# Reading a Nanobody Interface, One Mutant at a Time

The target is a blue (type 1) copper domain-containing protein from Pseudomonadota, possibly one domain of a longer chain. Proteins of this family typically carry electrons by means of a bound copper ion.

Target sequence: MVTTSAYAADEHIVEITGFKFVPATITVKAGDTITWLNKDIAPHTATADDSSFDTGLLKQNESGSITVTENQTIAYFCKFHPSMKASLTVK

The site studied here is built mostly from loops: Gly18 and Phe19, then Ile41, Ala42 and Pro43, then Leu57 and Lys59, then Lys79, Phe80, His81, Pro82 and Ser83. Lys20 joins them from a strand. Greasy surface dominates, with positive lysines around it and a few polar groups at His81 and Ser83.

The binder is a nanobody, a single antibody domain that usually grips its target with three loops, CDR1, CDR2 and CDR3, carried on a framework.

Starting binder: QVQLQESGGGLVQAGGSLRLSCAASGSSSYIDIPGWYRQAPGKEREFVATITNYSNILYADSVKGRFTISRDNAKNTVYLQMNSLKPEDTAVYYCAVTLWDPETGSYDTEYWGQGTQVTVSS

Predicted starting complex, target first:
């Protein structure tokens, strides 16, 4: 028996600009990739409230990615600017 | 509206120290996301340091261990203590804050000071 993964993952871009995540909410599928691109001069993170992911520090024009695996909704924030909040929903 | 006033710049010898202050005034009495930035002649403005309410502090690699950011919320003032200064620290230093905008329900990045010159001679 030969098994192959037939699922083509989508990539979703979240821009970090003006101390905001854009878009602030997204819906994605399990197996998809989410990429944060920081356009601010200030460095930022995308850090899950439940600690399930943290991009680490993203300097201007740096990016970080995760692959999502479980149906759930995860709130996240920038740990250096905690009022910068967003969420993602995995279906 | 918020106005920011930087002070504390000047001319100093290499190895010396300066303390920058940034006082906020205007329609808001609360600094939420303060940061220091700098721009050297002919270069792009760059990040120096930022501080949150929960002791999350971040420095640019080039200043880590030499500069200390702090804040006094009662005075709406943010400080940058600069020790062991080098000629490459010569720049105009800007403070920037992001304040709550109740009309949009989000923070705004538009409040910058006028800048204060720091010159470090060899």
């Amino acid at each position: 028996m030969v098994t192959t993964s037939a699922y083509a993952a989508d990539e979703h871009i979240v821009e970090i600009t003006g101390f905001k995540f854009v878009p602030a909410t997204i819906t994605v599928k399990a197996g998809d990739t989410i990429t944060w691109l920081n356009k601010d001069i200030a460095p930022h993170t995308a850090t899950a409230d439940d600690s399930s992911f943290d991009t680490g520090l993203l300097k201007q024009n740096e990016s970080g990615s995760i692959t999502v695996t479980e149906n759930q909704t995860i709130a996240y924030f920038c740990k250096f600017h905690p009022s910068m909040k967003a969420s993602l929903t995995v279906k | 509206q918020v106005q920011l006033q930087e002070s504390g710049g000047g001319l100093v010898q290499a190895g010396g120290s300066l303390r920058l202050s940034c006082a906020a005034s205007g329609s808001s009495s609360y600094i939420d996301i303060p940061g220091w930035y700098r721009q050297a002649p002919g270069k792009e403005r760059e990040f120096v340091a930022t501080i949150t309410n929960y002791s999350n502090i971040l420095y640019a690699d080039s200043v880590k261990g030499r500069f200390t950011i702090s804040r006094d919320n009662a005075k709406n003032t943010v400080y940058l203590q600069m020790n062991s200064l080098k000629p490459e620290d010569t720049a105009v230093y800007y403070c920037a804050v992001t304040l709550w905008d109740p009309e949009t329900g989000s923070y705004d990045t538009e409040y910058w000071g006028q800048g204060t010159q720091v010159t470090v001679s060899s």

Residues are numbered sequentially along each chain. Every structure and every verdict below is computed; none is a laboratory measurement.

The template is the best design so far. Each mutant is compared with it, and takes its place only if predicted to be better. For the starting template, the model cannot place the binder reliably, so its contacts are unknown.

## Asp32Tyr and Leu58Phe

Q: Asp32 sits in CDR1 and Leu58 in CDR2. One replacement trades a negative charge for an aromatic ring; the other swaps a branched greasy side chain for a bulkier aromatic one. The old contacts are unknown. Is this pair a help, a hindrance, or neither for binding the target?

A: A hindrance, by prediction, and the template stays. The mutant has no reliable placement either, so contacts cannot explain the result. One possibility is that the larger rings fit poorly, but the two replacements cannot be separated.

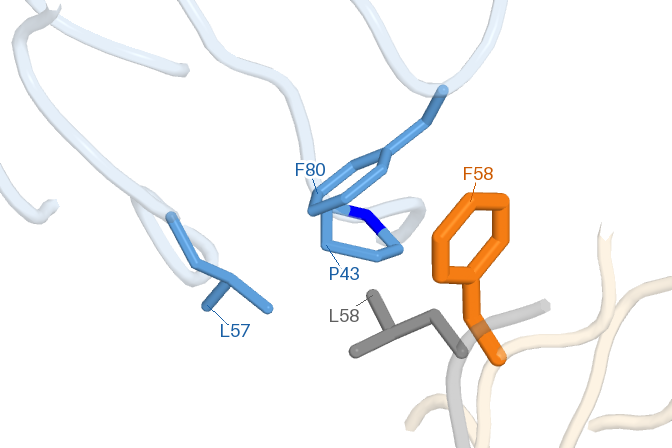
Close-up of Leu58Phe, with the old side chain in gray, the new one in orange and the target's Pro43, Leu57 and Phe80 in blue. The close-ups each come from a single predicted structure, whose polar contacts are dashed; the text goes by what most predictions agree on, which may be fewer bonds.

## Asp32His, Ile33Thr and Leu58Ile

Q: Asp32 and its neighbor Ile33 lie in CDR1, Leu58 in CDR2. The mutant removes the negative charge at 32, puts a more polar side chain at 33, and keeps 58 greasy but changes its branching. The template's contacts here remain unknown. What is the expected binding outcome relative to the template?

A: Likely impaired, so the template is unchanged. The modelled placement is still unreliable. Losing greasy surface at position 33 may contribute, though that is only an inference, and three replacements share the result.

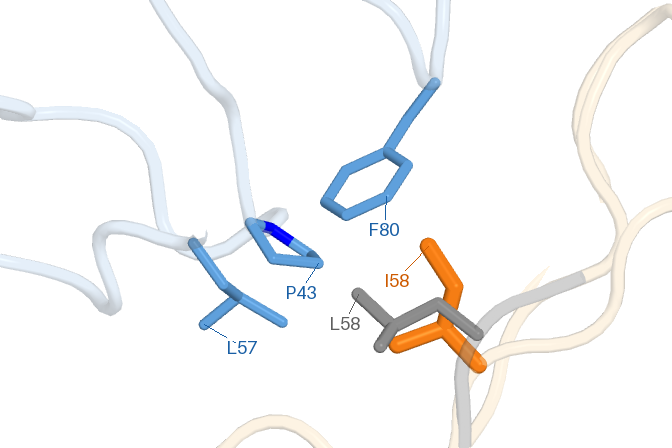
Close-up of Leu58Ile, with the target's Pro43, Leu57 and Phe80.

## Asp32Tyr and Thr52Ile

Q: Asp32Tyr returns, now beside Thr52Ile in CDR2, which exchanges a small polar side chain for a greasy one. What either old residue touches is not known. Is this pair likely to be harmful to binding?

A: Yes, likely harmful, and the template holds. No dependable contacts emerge for Tyr32 or Ile52. Both replacements give up polar character, which may matter, but the model does not show which one costs more.

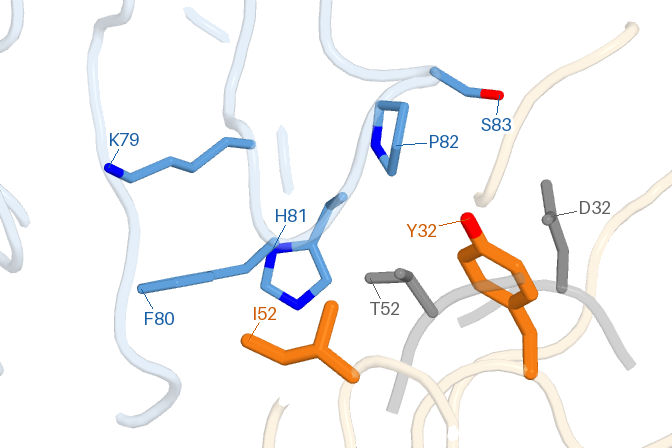
Close-up of Thr52Ile and Asp32Tyr, with the target's Lys79, Phe80, His81, Pro82 and Ser83.

## Leu58Gln and Thr109Asp

Q: In CDR2, Leu58Gln replaces a greasy side chain with a polar amide. In CDR3, Thr109Asp introduces a negative charge. The old contacts cannot be read from the model. How does this mutant compare with the template in its predicted affinity for the target?

A: It is predicted to fall short, so neither replacement is kept. The new contacts are as uncertain as the old. Glutamine may be a poor substitute on a largely greasy surface, but Thr109Asp could equally be responsible.

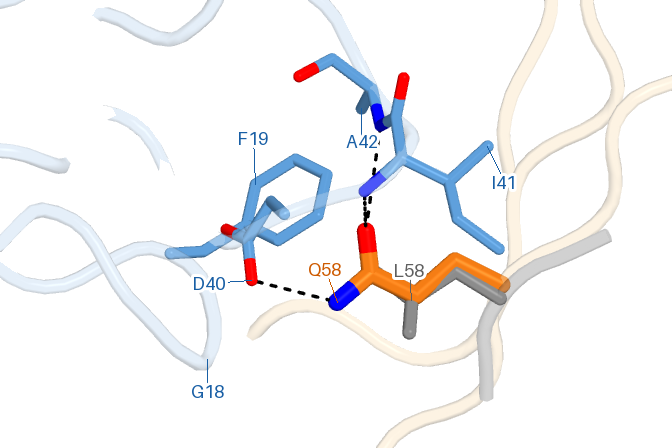
Close-up of Leu58Gln, with the old binder laid onto the new pose and the target's Gly18, Phe19, Asp40, Ile41 and Ala42.

## Asn56Pro, Ser106Asp and Tyr107Arg

Q: Asn56 belongs to CDR2; Ser106 and Tyr107 are neighbors in CDR3. The mutant brings in a rigid proline, a negative charge and a positive charge, in that order. The template's contacts at all three positions are unknown. How would you describe the impact on binding?

A: Negative, most likely, and the template continues. There is still no trustworthy placement. Arg107 may be unwelcome near a site that already holds several lysines, but this is a tentative reading of a triple mutant.

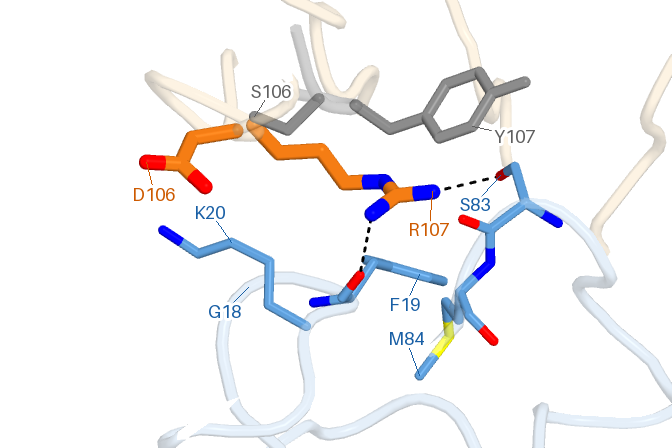
Close-up of Tyr107Arg and Ser106Asp, with the target's Gly18, Phe19, Lys20, Ser83 and Met84.

## Thr52Met, Ser106Gly and Tyr107Trp

Q: Thr52Met puts a long greasy side chain in CDR2. In CDR3, Ser106Gly removes a side chain altogether, and Tyr107Trp enlarges an aromatic one. Again, the old contacts are unknown. Would you call this set a help, a hindrance, or neither?

A: A hindrance, according to the prediction; the template is retained. The model places none of the new residues with confidence. Added bulk at 52 and 107 may be hard to accommodate, though the contacts offer no proof.

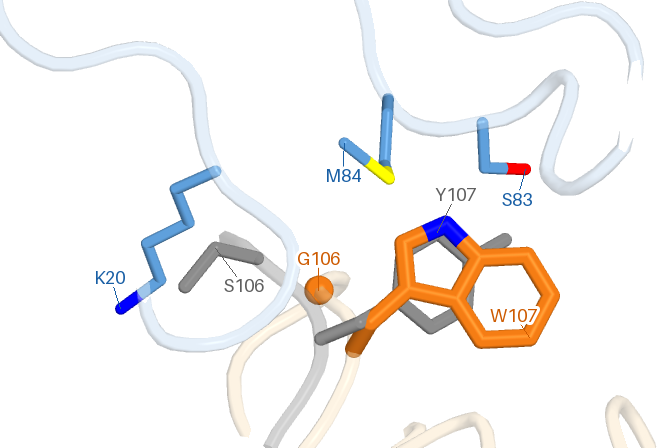
Close-up of Tyr107Trp and Ser106Gly, with the target's Lys20, Ser83 and Met84.

## Ile57Leu and Tyr107Phe

Q: Both replacements are mild. Ile57Leu, in CDR2, rearranges a greasy side chain, while Tyr107Phe, in CDR3, keeps the ring and drops its hydroxyl. Neither old residue has a known contact. What outcome is expected relative to the template?

A: Likely impaired, so both are set aside. With no reliable placement before or after, the contacts do not explain why such small changes should cost predicted binding.

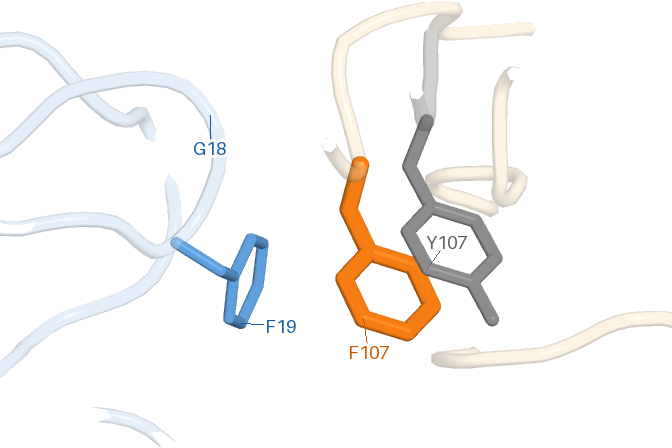
Close-up of Tyr107Phe, with the old binder laid onto the new pose and the target's Gly18 and Phe19.

## Ile33Val, Trp100Tyr and Tyr107Val

Q: Ile33Val trims a greasy side chain in CDR1. In CDR3, Trp100Tyr exchanges one aromatic residue for a smaller one, and Tyr107Val replaces an aromatic ring with a compact greasy group. The template's contacts are still unknown. Is this set likely to be harmful to binding?

A: No, likely beneficial, and the triple mutant becomes the new template. The model now shows contacts: Val33 rests against the target's His81 and Val107 against Ser83, while Tyr100 has no lasting contact. All three new side chains are smaller, which may ease the fit, but their shares cannot be told apart.

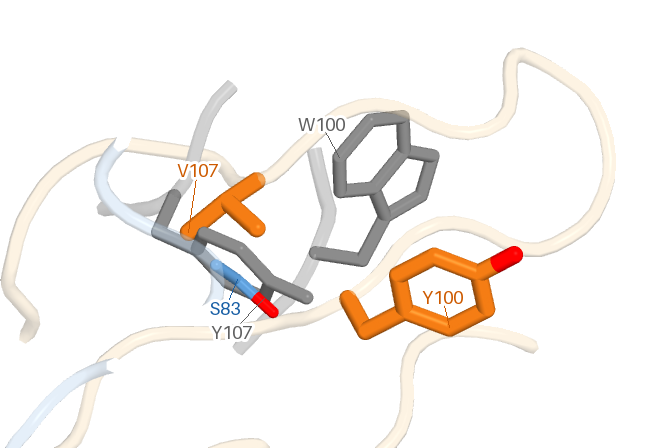
Close-up of Tyr107Val and Trp100Tyr, with the target's Ser83.

## Thr52Asp and Asn56Ile

Q: Both positions are in CDR2. In the template, Thr52 lies against the target's Phe80 and Pro82. Asn56 touches Phe80 too, and its side chain hydrogen-bonds to the backbone of Lys79. The mutant puts a negative charge at 52 and a greasy side chain at 56. How does its predicted affinity compare with the template's?

A: It is predicted to outperform the template by a wide margin, and both replacements carry forward. Ile56 now sits against Phe80 and Pro82, whereas Asp52 only grazes them. Elsewhere, the binder's Phe47 meets Ala42 and its Thr50 hydrogen-bonds to His81. A greasy residue at 56 plausibly suits this greasy patch better than asparagine, even at the cost of a hydrogen bond, although Thr52Asp is not tested separately.

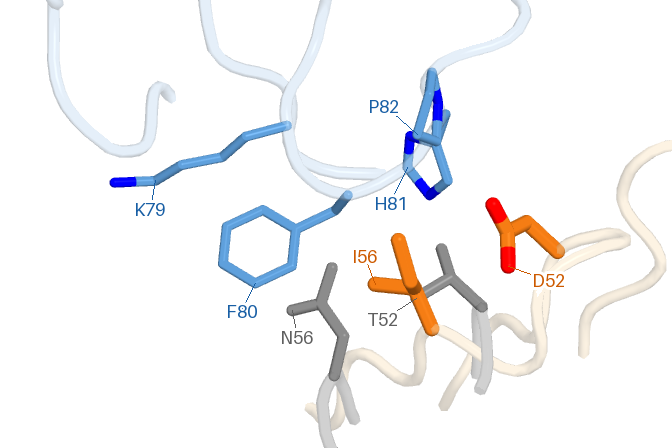
Close-up of Asn56Ile and Thr52Asp, with the target's Lys79, Phe80, His81 and Pro82.

## Thr50Ala and Ile56Val

Q: Two CDR2 residues change. Thr50 hydrogen-bonds to the target's His81, and Ile56 lies against Phe80 and Pro82. Alanine is small and greasy; valine is a slightly shorter relative of isoleucine. How would you describe the impact on binding?

A: Strongly negative, most likely, so the template stands. The model loses its reliable placement, and no new contacts can be stated. Alanine's side chain cannot form the hydrogen bond that threonine makes, which may explain part of the loss; the share due to Ile56Val is unknown.

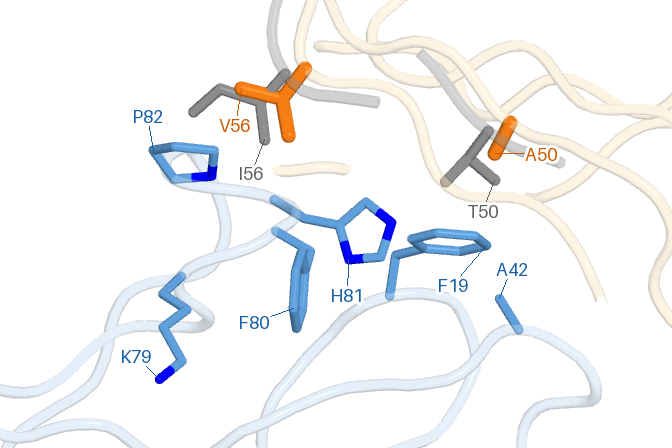
Close-up of Ile56Val and Thr50Ala, with the target's Phe19, Ala42, Lys79, Phe80, His81 and Pro82.

## Asp52Gly and Leu58Met

Q: Still in CDR2, Asp52 only grazes the target's Phe80 and Pro82, while Leu58 sits firmly against Pro43, Leu57 and Phe80. Glycine removes the side chain at 52, and methionine offers a longer, more flexible greasy one at 58. Is this pair a help, a hindrance, or neither?

A: A serious hindrance, by prediction, and neither replacement is kept. The reliable placement disappears again, taking the contacts with it. Methionine's flexibility may make it a weaker match than leucine, but the pair does not isolate that effect from the loss of Asp52.

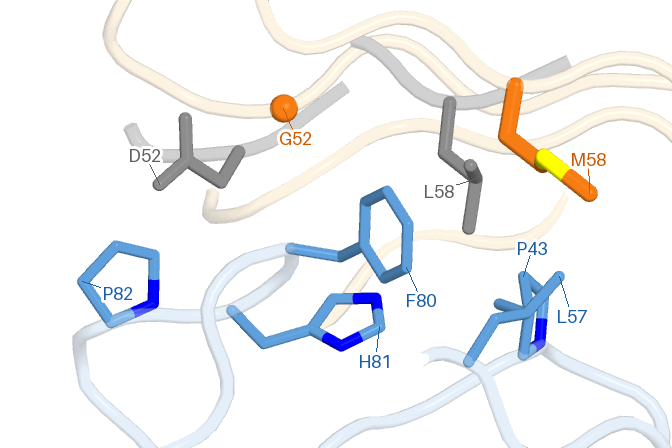
Close-up of Leu58Met and Asp52Gly, with the target's Pro43, Leu57, Phe80, His81 and Pro82.

## Pro34Met and Glu110Leu

Q: Pro34, in CDR1, has no lasting contact with the target. Glu110, in CDR3, lies against the target's Phe19. The mutant places a flexible greasy side chain at 34 and swaps a charge for a greasy group at 110. What is the expected outcome relative to the template?

A: Likely improved, and both replacements enter the template. Leu110 still rests against Phe19, Met34 still has no lasting contact, and the binder's Asp61 gains a salt bridge with the target's Lys59. An uncharged leucine probably suits Phe19 better than glutamate does, though the gain belongs to the pair.

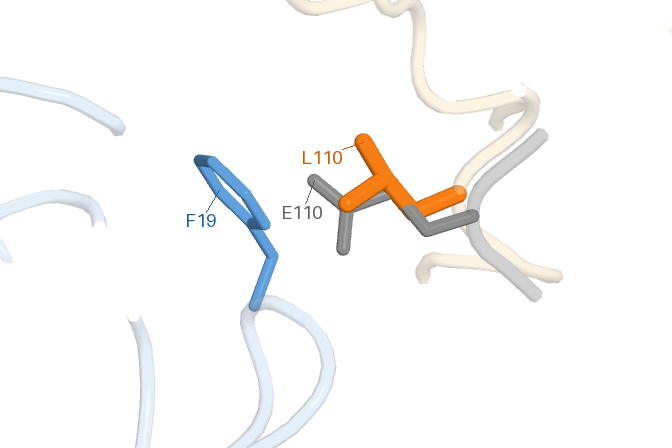
Close-up of Glu110Leu, with the target's Phe19.

## Thr104Leu and Gly105Asp

Q: These CDR3 neighbors make no lasting contact with the target in the template. Leucine adds greasy bulk at 104, and aspartate adds a negative charge at 105. Is this pair likely to be harmful to binding?

A: No, likely neutral. With no predicted gain, the template is kept. Leu104 remains out of contact, and Asp105 comes only loosely near the target's Lys85. The charges are opposite, but so slight a contact probably adds little.

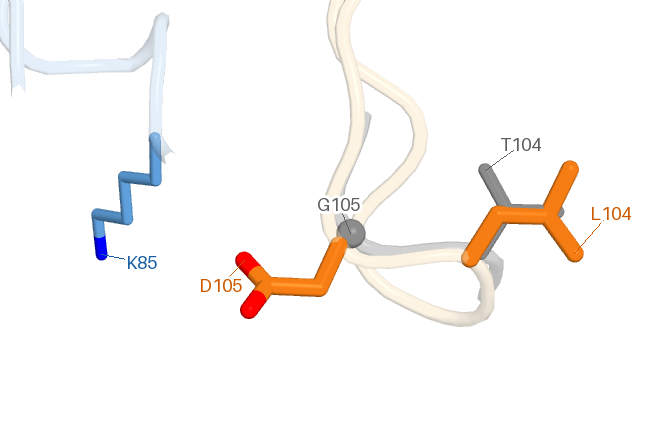
Close-up of Gly105Asp and Thr104Leu, with the target's Lys85.

## Tyr30Ser and Gly105Asp

Q: Gly105Asp appears again, this time with Tyr30Ser in CDR1, which replaces an aromatic ring with a small polar group. Neither old residue has a lasting contact with the target. How does the mutant compare with the template in predicted affinity?

A: It is predicted to match the template closely, so nothing is carried forward. Ser30 and Asp105 both stay clear of lasting contact, which probably explains why so little changes.

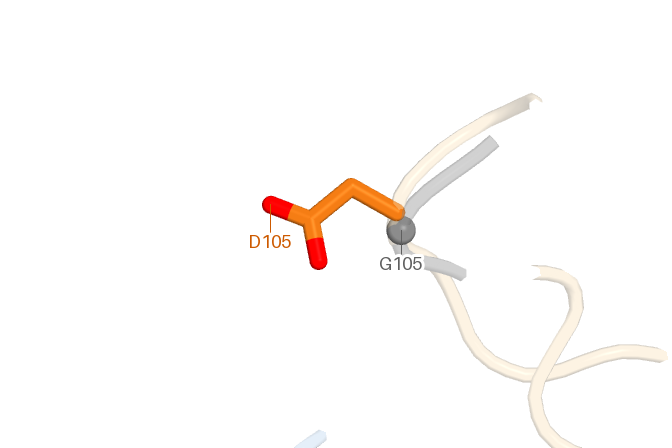
Close-up of Gly105Asp, with no target residue close enough to be drawn.

## Leu58Gln and Glu103Arg

Q: Leu58Gln also returns, now that the contacts are modelled: Leu58 lies against the target's Pro43, Leu57 and Phe80. Its partner, Glu103Arg in CDR3, reverses a charge at a position without lasting contact. How would you describe the impact on binding?

A: Strongly negative, most likely, and the template remains. Gln58 still meets Pro43 and Phe80 but loses Leu57, while Arg103 makes no lasting contact. A polar amide is probably a poor match for this greasy pocket, although Glu103Arg cannot be fully excluded as a cause.

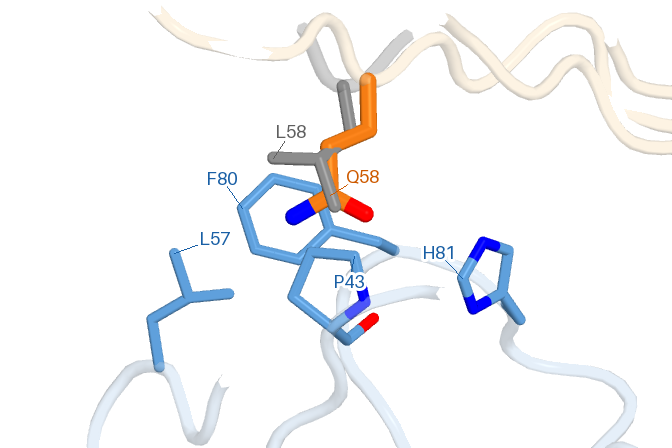
Close-up of Leu58Gln, with the target's Pro43, Leu57, Phe80 and His81.

## Asp32Thr, Tyr100Arg and Val107Leu

Q: Asp32, in CDR1, hydrogen-bonds to the target's Ser83. In CDR3, Tyr100 lies against Ser83, as does Val107, whose backbone also hydrogen-bonds to Lys20. The mutant removes a charge at 32, adds one at 100 and lengthens the greasy side chain at 107. Is the set a help, a hindrance, or neither?

A: A hindrance, by prediction, so the template is unchanged. Thr32 now only rests against Ser83, and the side chain of Arg100 hydrogen-bonds to the backbone of Ser83. Leu107 loses lasting contact, including the link to Lys20. That lost anchor may outweigh the new bond, but the three effects are not isolated.

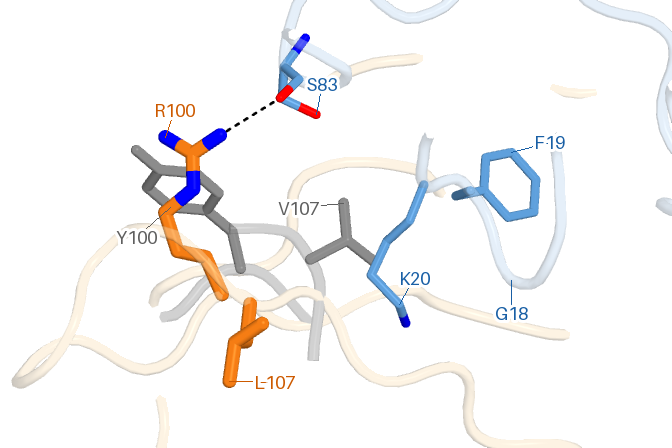
Close-up of Val107Leu and Tyr100Arg, with the target's Gly18, Phe19, Lys20 and Ser83.

## The best design overall

The best design is the template that includes Pro34Met and Glu110Leu. Together with Ile33Val, Thr52Asp, Asn56Ile, Trp100Tyr and Tyr107Val, that makes seven replacements. It is predicted to bind far better than the starting binder, and its modelled placement is confident.

Final binder: QVQLQESGGGLVQAGGSLRLSCAASGSSSYIDVMGWYRQAPGKEREFVATIDNYSIILYADSVKGRFTISRDNAKNTVYLQMNSLKPEDTAVYYCAVTLYDPETGSVDTLYWGQGTQVTVSS

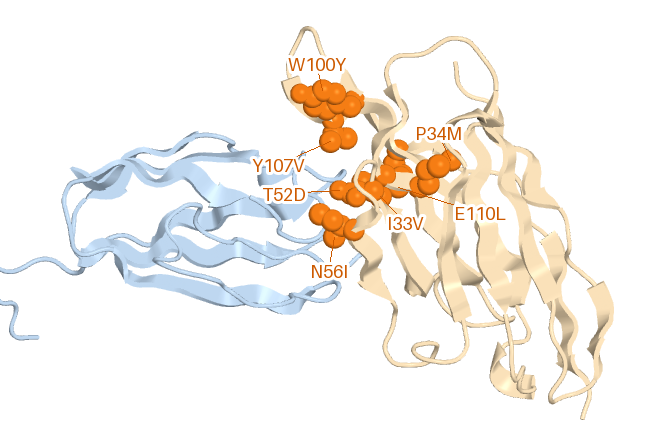
The whole final complex, with the target in pale blue, the binder in pale orange and the side chains that differ from the start as orange spheres.

## What this target wants from a binder

The predictions favor a greasy core in CDR2. Position 58 wants leucine: phenylalanine, isoleucine, methionine and glutamine all accompany predicted losses, though never alone. Position 56 favors isoleucine against Phe80 and Pro82, and Thr50 is worth keeping for its hydrogen bond to His81. At 52, aspartate belongs to the most successful pair, but its own contribution is unclear.

In CDR1, the predictions favor a compact greasy valine at 33 and aspartate at 32, facing Ser83. In CDR3, they favor tyrosine at 100, valine at 107 and leucine at 110, the last against Phe19. Larger side chains at 107 coincide with losses, always in company.

The framework helps too. Tyr37, Arg45, Phe47 and Trp112 gather around Ile41, with Tyr37 and Phe47 also reaching Ala42, and Asp61 pairs with Lys59. These residues are best left alone.

What to avoid, as far as the predictions go, is polarity at 58, loss of the hydrogen-bonding group at 50, and bulk at 107. Changes at 30, 104 and 105 appear to matter little.